Fitting a helical minibinder to a DUF2059 protein from Dyella

A surface rich in methionine and aromatic rings poses a problem of fit. Methionines are oily and flexible, rings offer flat faces, and the polar groups scattered among them need hydrogen-bond partners if they are to be buried. This was the kind of site presented by the target, a DUF2059 domain-containing protein from Dyella, or possibly one domain of it. Nothing here was measured: every structure and every conclusion about binding came from computational prediction.

Target sequence: MAVSKRVMGVGLCVALASGSAIAAPPSTEKVQQLIEMMGVPAQFTDMNNQMTSMMSLQFPCVDASYWQTYIDKNGQAQLVQAMIPAYQHHFSAEDVDGLIKFYKTPLGQRLVSQMPGTMTEAAQAVQQWGRQRTSEMFAELQKSGKLDAQGRCPASTSGGSTGSPGAPSGGGSPSQP

Starting binder: MSLREDLEEILRRILEEMSRAIEEIARKLRERGIDPTWLVRALYQFKSQFGRGMRRIIALAAL

Predicted complex (target, then binder):
């Protein structure tokens, strides 16, 4: 049971009359079709495989096939059903029909097959940049004496910055251009 | 709210239910004099992996 709404915005007023003066929401069946075409079932299979690998190592007395049922057919249906109202809230029937048509094209099929790997590679590149940039920024603060060797503000001078007398890496020169 | 935010809220509720179930298991084991620490840790790892998988699905489904 979703208790989702604390505040109802005045600008979101959906009056669905028998007349179609506003765009009709998509059917449950069409949204389910769309979710399936976006590659969600393959992701459930992947989750089952990853869970099997992890849990079999932790519980060798349990047959690996037990973990393969972690997201079974009923569980997949329950998860998809839980997602459907969100789509009906944000998309019209025409939108969903157009998306289904797109995902049937060769380009749509390539998007479904390639986007998971693309997202992984992009995330890895961003993470690497973040680790490197964070390391650079903290090294600069230590060399300037604003942080001690453990990367903390000095306790006796926490209101100010100081080069710790024992901080050899903070010697004389800027660490980076 | 956006589609992604709505889907993430669904996930948050599921993860809360998983945490509640894990803590109930821990309580029942303690009542029987059984140390629940190892099993609870394994179950929270299970929950974490489920959350990671569902976040990936949500990212793909919200494209």
């Amino acid at each position: 049971m979703a208790v989702s709404k604390r505040v109802m915005g005045v600008g979101l007023c959906v009056a669905l009359a028998s007349g179609s003066a506003i765009a009709a929401p998509p059917s449950t069946e069409k949204v389910q079709q769309l979710i399936e075409m976006m590659g969600v079932p393959a992701q459930f299979t992947d989750m089952n495989n990853q869970m099997t690998s992890m849990m079999s190592l932790q519980f060798p007395c349990v047959d690996a096939s037990y973990w393969q049922t972690y997201i079974d057919k009923n569980g997949q249906a329950q998860l998809v059903q839980a997602m459907i109202p969100a789509y009906q809230h944000h998309f019209s029937a025409e939108d969903v029909d157009g998306l289904i048509k797109f995902y049937k094209t060769p380009l749509g099929q390539r998007l479904v097959s390639q986007m998971p790997g693309t997202m992984t590679e992009a995330a890895q590149a961003v993470q690497q940049w973040g680790r490197q940039r964070t390391s650079e920024m903290f090294a600069e603060l230590q060399k300037s004496g604003k942080l001690d060797a453990q990367g903390r503000c000095p306790a006796s001078t926490s209101g100010g910055s100081t080069g710790s007398p024992g901080a050899p890496s903070g010697g004389g020169s800027p660490s980076q251009p | 709210m956006s589609l992604r935010e709505d889907l993430e809220e669904i996930l948050r509720r599921i993860l809360e239910e998983m945490s509640r179930a894990i803590e109930e298991i821990a309580r029942k084991l303690r009542e029987r004099g059984i140390d629940p620490t190892w099993l609870v840790r394994a179950l929270y790892q299970f929950k974490s992996q489920f959350g990671r998988g569902m976040r990936r699905i949500i990212a793909l489904a919200a494209l």

The binder had two helices. Each round applied mutations to the working design, the best so far, and was judged against it. Mutations always refer to the binder.

Round 1 combined I25→A/W38→H/F46→M. I25, in the first helix, had no stable target contact. In the second helix, W38 lay against target Q58 and F59, and F46 sat among target M51, M55, W67 and Y70. The result was a predicted gain, and this became the working design. M46 kept the ring's partners, neither A25 nor H38 held a steady contact, and binder F50 now reached target L79. A flexible methionine may have settled more easily into the pocket, although no mutation was tested alone.

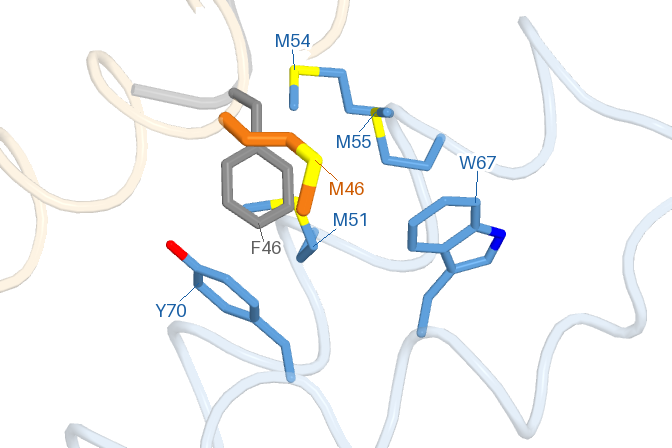
F46→M among target M51, M55, W67 and Y70, with the old side chain gray, the new one orange and target residues blue, as in all close-ups. Only one of the repeated predictions is pictured each time, with dashes for its possible hydrogen bonds; the text follows the consensus of the predictions, so the two can differ.

Round 2 tried Q49→K/R55→I/A61→Y, all in the second helix. Q49 touched target M51 and M54, R55 had no steady partner, and the backbone of A61 hydrogen-bonded to target Y87. A large predicted loss followed. K49 shifted to target Q50 and M51, and Y61 reached target M38 and V40, but binder M46 and F50 lost target W67 and Y70 respectively. A charge beside methionines, or a bulky ring at the helix end, may have unsettled the central packing.

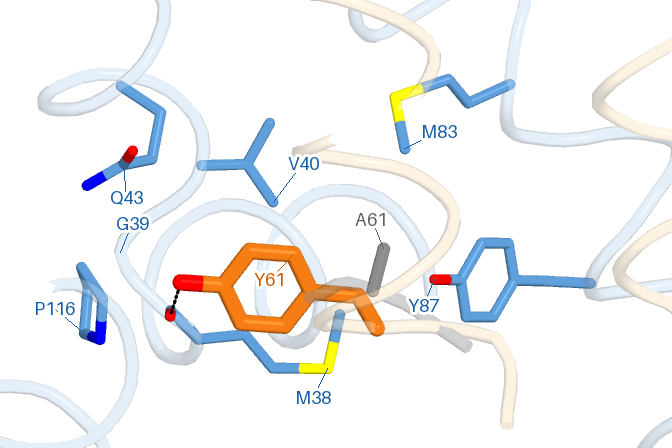
A61→Y with target M38, V40, Q43 and Y87.

In round 3, S2→A/I57→W changed an N-terminal residue whose backbone bonded to target H90 and a second-helix residue nestled against target V40, Q43 and F44. Predicted binding fell sharply, and the binder could not be placed reliably. Tryptophan was plausibly too large for the space at 57.

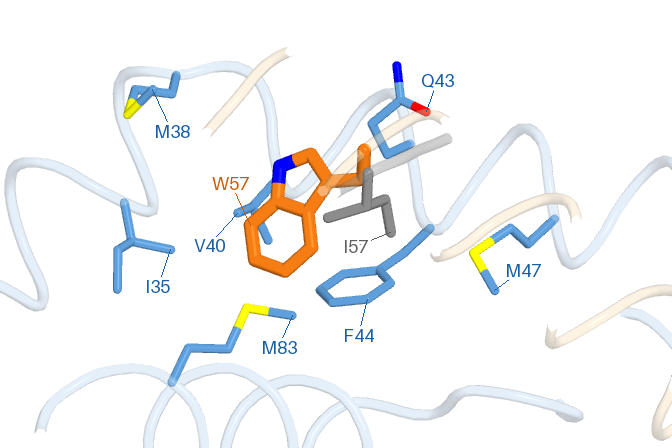
I57→W with target V40, Q43, F44 and M47.

Round 4 paired S2→Y/R56→V. S2 had its backbone bond to target H90, while R56 hydrogen-bonded to target T120 and the backbone of P116. This gave a large predicted loss, with no dependable model of the complex. Valine cannot make arginine's side-chain bonds, a likely cost, though the tyrosine may have contributed.

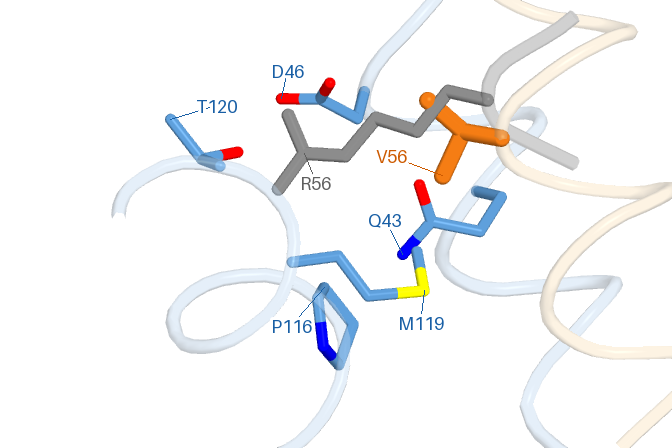
R56→V with target Q43, P116 and T120.

Round 5 was I10→M/A61→N. I10 rested on target A82 from the first helix, and A61 bonded through its backbone to target Y87. Predicted binding was essentially unchanged, so the working design stayed. M10 extended to target M83, and N61 touched target M38 and V40 and bonded to Q43, while binder I57 lost target V40. The added contacts brought no evident benefit.

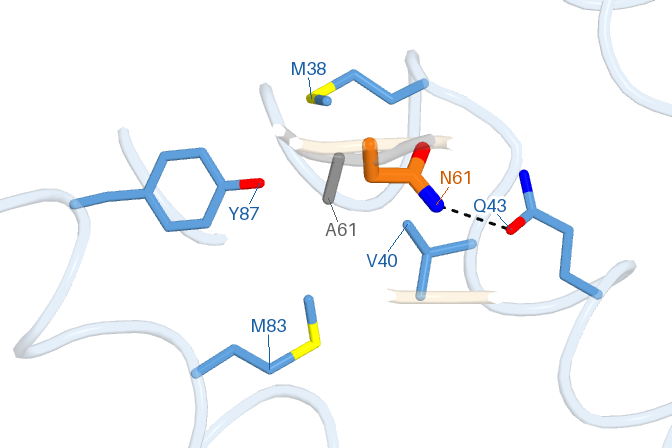
A61→N with target M38, V40, Q43 and Y87.

Round 6 introduced D6→F/R52→H. D6, in the first helix, hydrogen-bonded to target H90, and R52 had no lasting contact. The predicted loss was large and the binding mode uncertain. Phenylalanine removed the hydrogen-bond acceptor facing the histidine, which seemed the likelier cause.

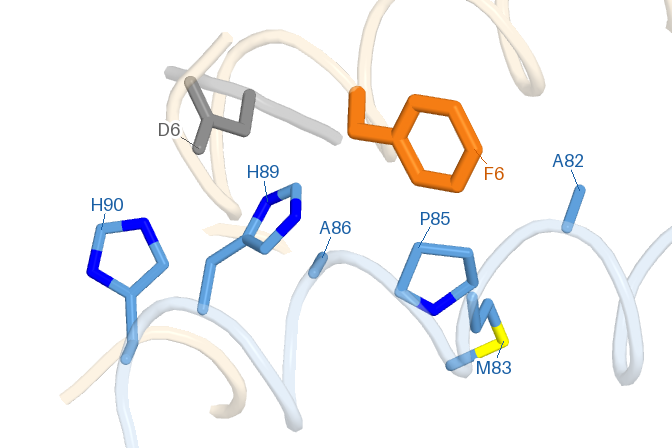
D6→F with target A86, H89 and H90.

Round 7 made L3→H/M18→Q/I57→G. L3 lay among target A86, Y87, H90 and F91, M18 only grazed target Y70, and I57 met target V40, Q43 and F44. A heavy predicted loss came with no trustworthy placement. Two hydrophobic anchors had been replaced at once, and glycine also tends to destabilize helices, so blame could not be divided.

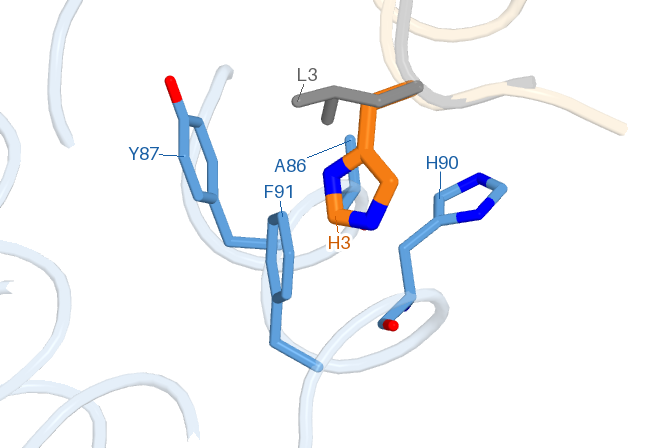
L3→H, overlaid on the working design's pose, with target A86, Y87, H90 and F91.

In round 8, R55→H/I57→V altered a residue with no steady partner and the isoleucine against target V40, Q43 and F44. The prediction showed no clear change, and neither mutation was kept. H55 stayed out of contact, while V57 retained target V40 and Q43 and exchanged F44 for M83. A slightly smaller branched side chain was apparently tolerated.

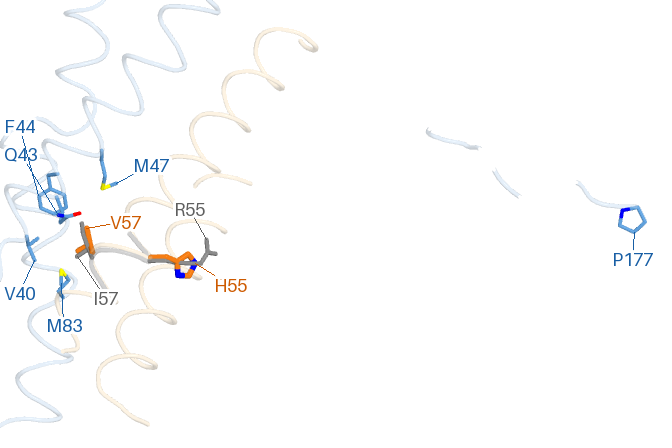
I57→V and R55→H with target V40, Q43, F44 and M83.

Round 9 tested M1→Y/D6→N/R55→L. Both the backbone of M1 and D6 bonded to target H90, whereas R55 had no stable contact. The outcome was a large predicted loss, and no reliable complex emerged. Asparagine can still hydrogen-bond, so the missing carboxylate may have mattered, but the other mutations confounded this reading.

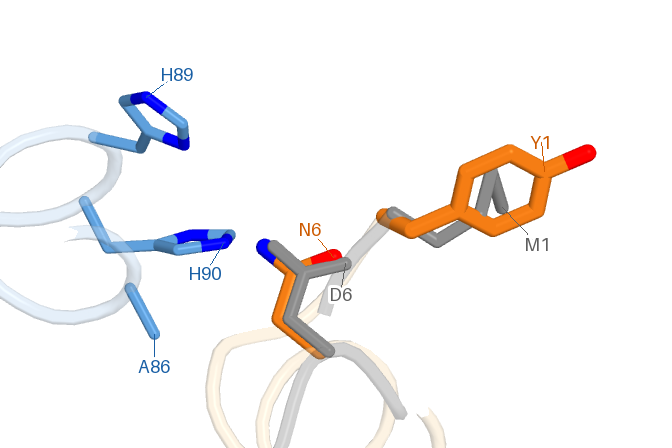
D6→N and M1→Y with target A86, H89 and H90.

Round 10 applied F50→Q/R56→N/L63→S. F50, in the second helix, sat against target M47, Y70, I71 and L79. R56 bonded to target P116 and T120, and the terminal L63 touched target M115. Predicted binding dropped steeply, leaving the binder's position unresolved. Losing two oily side chains along with arginine's reach probably removed too much support.

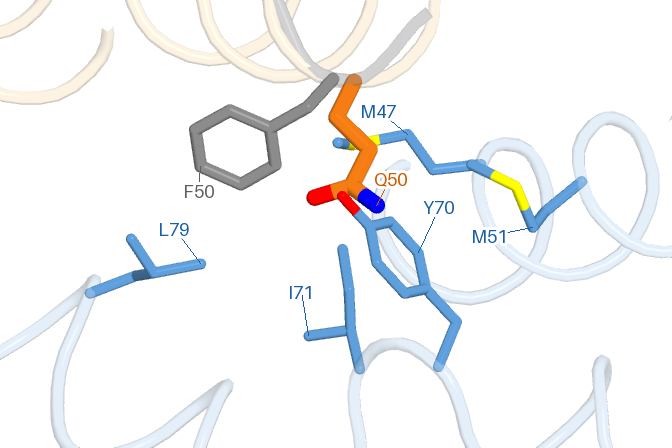
F50→Q, overlaid on the working design's pose, with target M47, Y70, I71 and L79.

Round 11 took Q45→R/Q49→L. Q45, in the second helix, touched target M54 and bonded to Q58, and Q49 lay on target M51 and M54. This produced a predicted loss. R45 no longer bonded to Q58, and L49 met target Q50 and M51 but left M54. As in round 2, binder M46 and F50 lost target W67 and Y70. Either the broken bond or the altered packing could have been responsible.

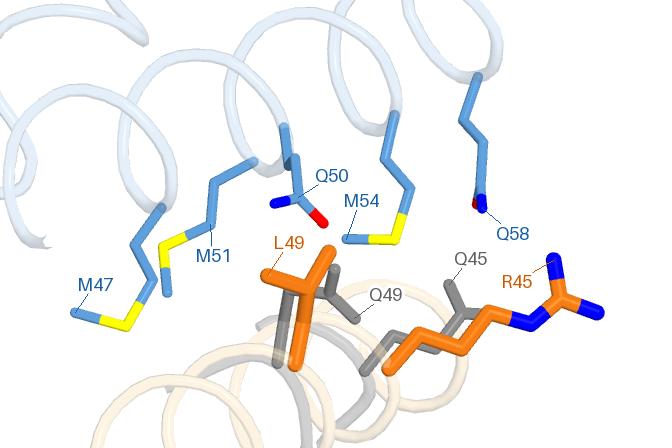
Q49→L and Q45→R with target Q50, M51, M54 and Q58.

Round 12 brought L3→F/D6→E, where L3 occupied the patch of target A86, Y87, H90 and F91 and D6 bonded to target H90. The pair yielded a predicted gain and entered the working design. F3 kept the same neighbors, and E6 bonded to both target H89 and H90 while lying against A86. A ring likely suited the aromatic patch, and the longer acid could span both histidines, but their shares were not separated.

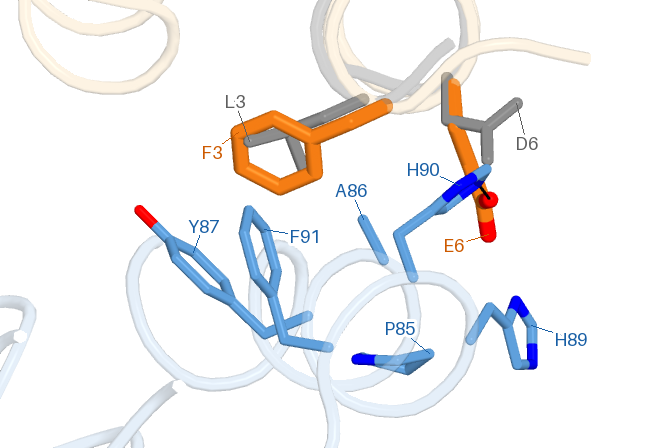
L3→F and D6→E with target A86, Y87, H89, H90 and F91.

Round 13 was M46→F/G53→N. M46 sat among target M51, M55, W67 and Y70, and nearby G53 brushed target M47. The predicted loss was large. F46 gained target M54 but missed W67, N53 pressed against target M47, and binder F50 lost target L79. That contact had appeared along with M46 in round 1, consistent with methionine fitting better, although asparagine may also have crowded the interface.

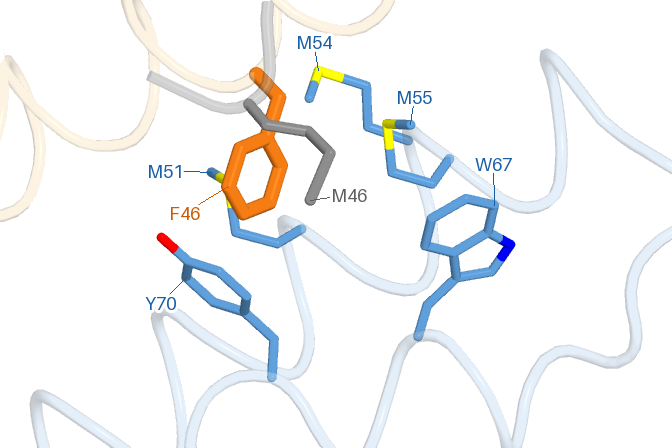
M46→F with target M51, M54, M55, W67 and Y70.

Round 14 joined I10→V/L43→F. I10 touched target A82, and L43, in the second helix, had no steady target contact. A predicted gain resulted, and both were carried forward. V10 still met A82, while F43 reached target M55 and W67, and binder L39 and A42 picked up target F59 and M55 respectively. The ring probably extended the hydrophobic interface, though it was not isolated from the valine.

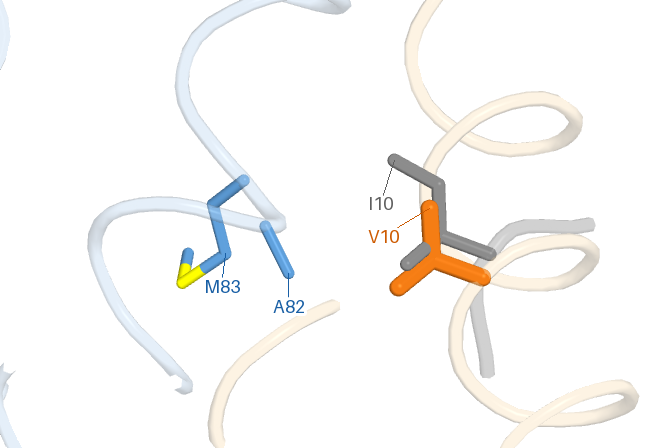
I10→V with target A82 and M83.

Round 15 tried H38→W/L63→F. By then H38 touched target F59, and L63 rested on target M115. These gave a predicted loss. W38 added target Q58 and F63 kept M115, but binder A42 lost target M55. Extra bulk at the edges may have disturbed the fit, though the contacts explained little.

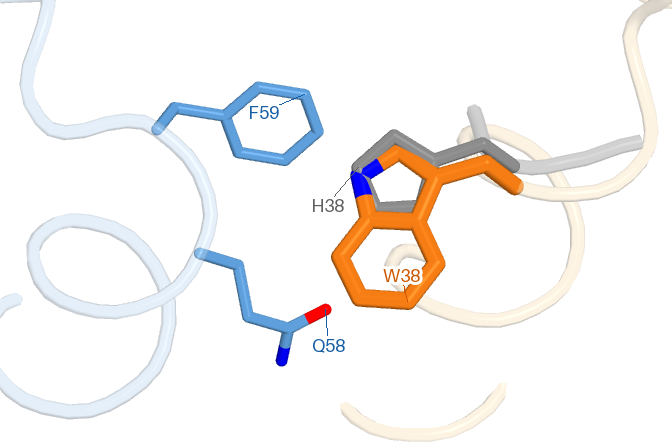
H38→W with target Q58 and F59.

In round 16, E6→Q/L60→M changed the acid bonded to target H89 and H90 and the second-helix leucine lying among target Q43, M115, P116 and M119. A large predicted loss ensued. Q6 kept its bond to H90 but not H89. M60 touched only target G39 and Q43, and binder R56 lost its bonds to target P116 and T120. Both ends of the interface seemed to have loosened.

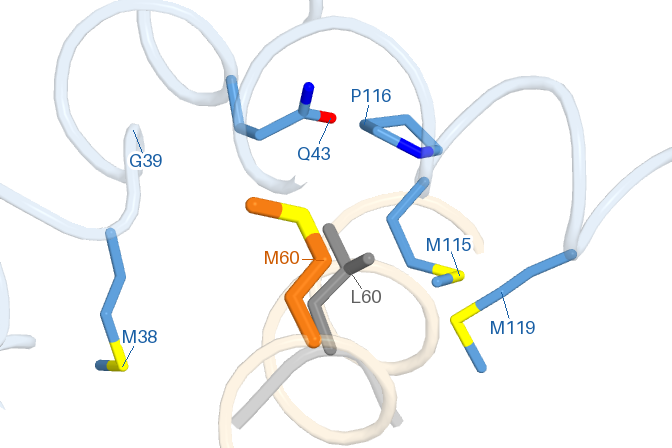
L60→M with target G39, Q43, M115, P116 and M119.

Round 17 made L7→Q/V10→I in the first helix, where L7 covered target M83 and A86 and V10 touched target A82. The predicted loss was severe, with no credible placement. Isoleucine at 10 had been compatible with earlier working designs, so suspicion fell on the polar glutamine facing a nonpolar patch.

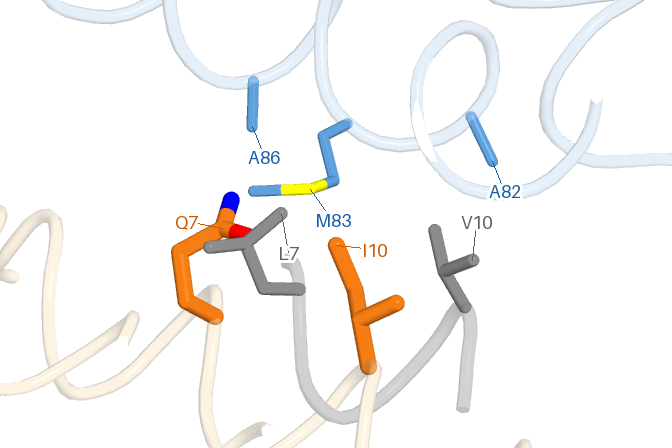
L7→Q and V10→I with target A82, M83 and A86.

Round 18 combined I57→F/L60→I. I57 contacted target V40, Q43 and F44, and L60 contacted target Q43, M115, P116 and M119. Again the predicted loss was large. F57 touched only target V40 and M83, and I60 only target M115 and P116. Both remained hydrophobic, suggesting that shape mattered in this region.

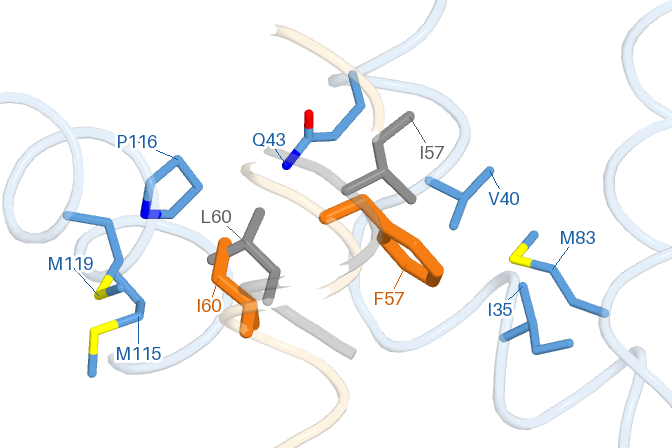
L60→I and I57→F with target V40, Q43, M83, M115, P116 and M119.

Round 19 tested Q49→I/A61→V. Q49 now touched only target M54, and A61 lay just within reach of target M38, M83 and Y87. The pair gave a predicted gain and was adopted. I49 spanned target Q50, M51 and M54, and V61 settled against target M38 and M83. Compact branched side chains plausibly suited these methionine surfaces. Lysine and leucine at 49 had both missed M54, though every substitution there came with other mutations.

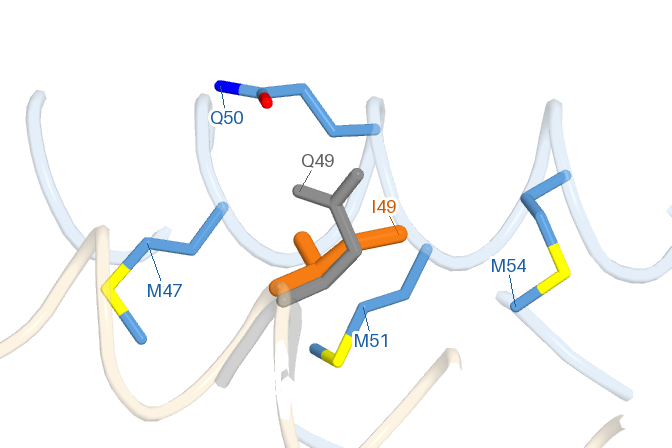
Q49→I with target Q50, M51 and M54.

The round 19 design was the best overall, a large predicted gain over the start, with a confidently modelled interface. It carried L3→F/D6→E/I10→V/I25→A/W38→H/L43→F/F46→M/Q49→I/A61→V.

Final binder: MSFREELEEVLRRILEEMSRAIEEAARKLRERGIDPTHLVRAFYQMKSIFGRGMRRIIALVAL

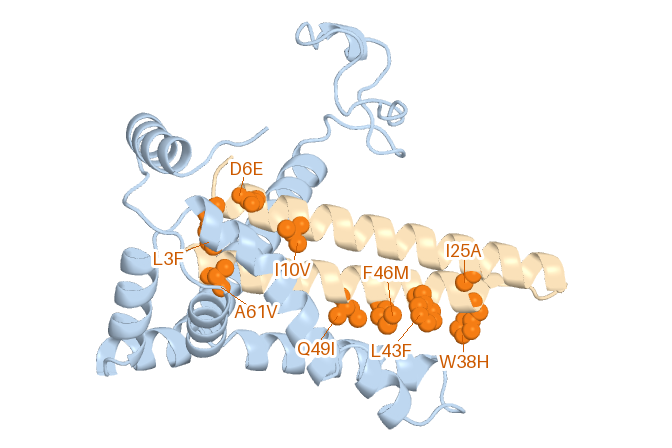
The final complex, with the target pale blue, the binder pale orange and side chains that differ from the start shown as orange spheres.

Because mutations always came in groups, the preferences at single positions remained inferences. In the binder's first helix, the predictions favored an aromatic at 3 against target Y87 and F91, glutamate at 6 for target H89 and H90, leucine at 7 over target M83 and A86, and a modest hydrophobe at 10. Along the second helix, they favored phenylalanine at 43 and 50, methionine at 46 and isoleucine at 49 against the target's methionine-rich face, with glutamine at 45 bonding to target Q58. Toward the C-terminus, they favored arginine at 56 for target P116 and T120, isoleucine or valine at 57, leucine at 60 and valine at 61.

The changes to avoid, on these predictions, were removing the acid at 6 or the arginine at 56, putting polar groups at 3, 7 or 50, placing rings or glycine at 57, reshaping the leucine at 60, and adding bulk at 38, 53 and 63. Overall, the models favored closely fitted hydrophobic side chains, flanked by an acid near one end of the binder and an arginine near the other.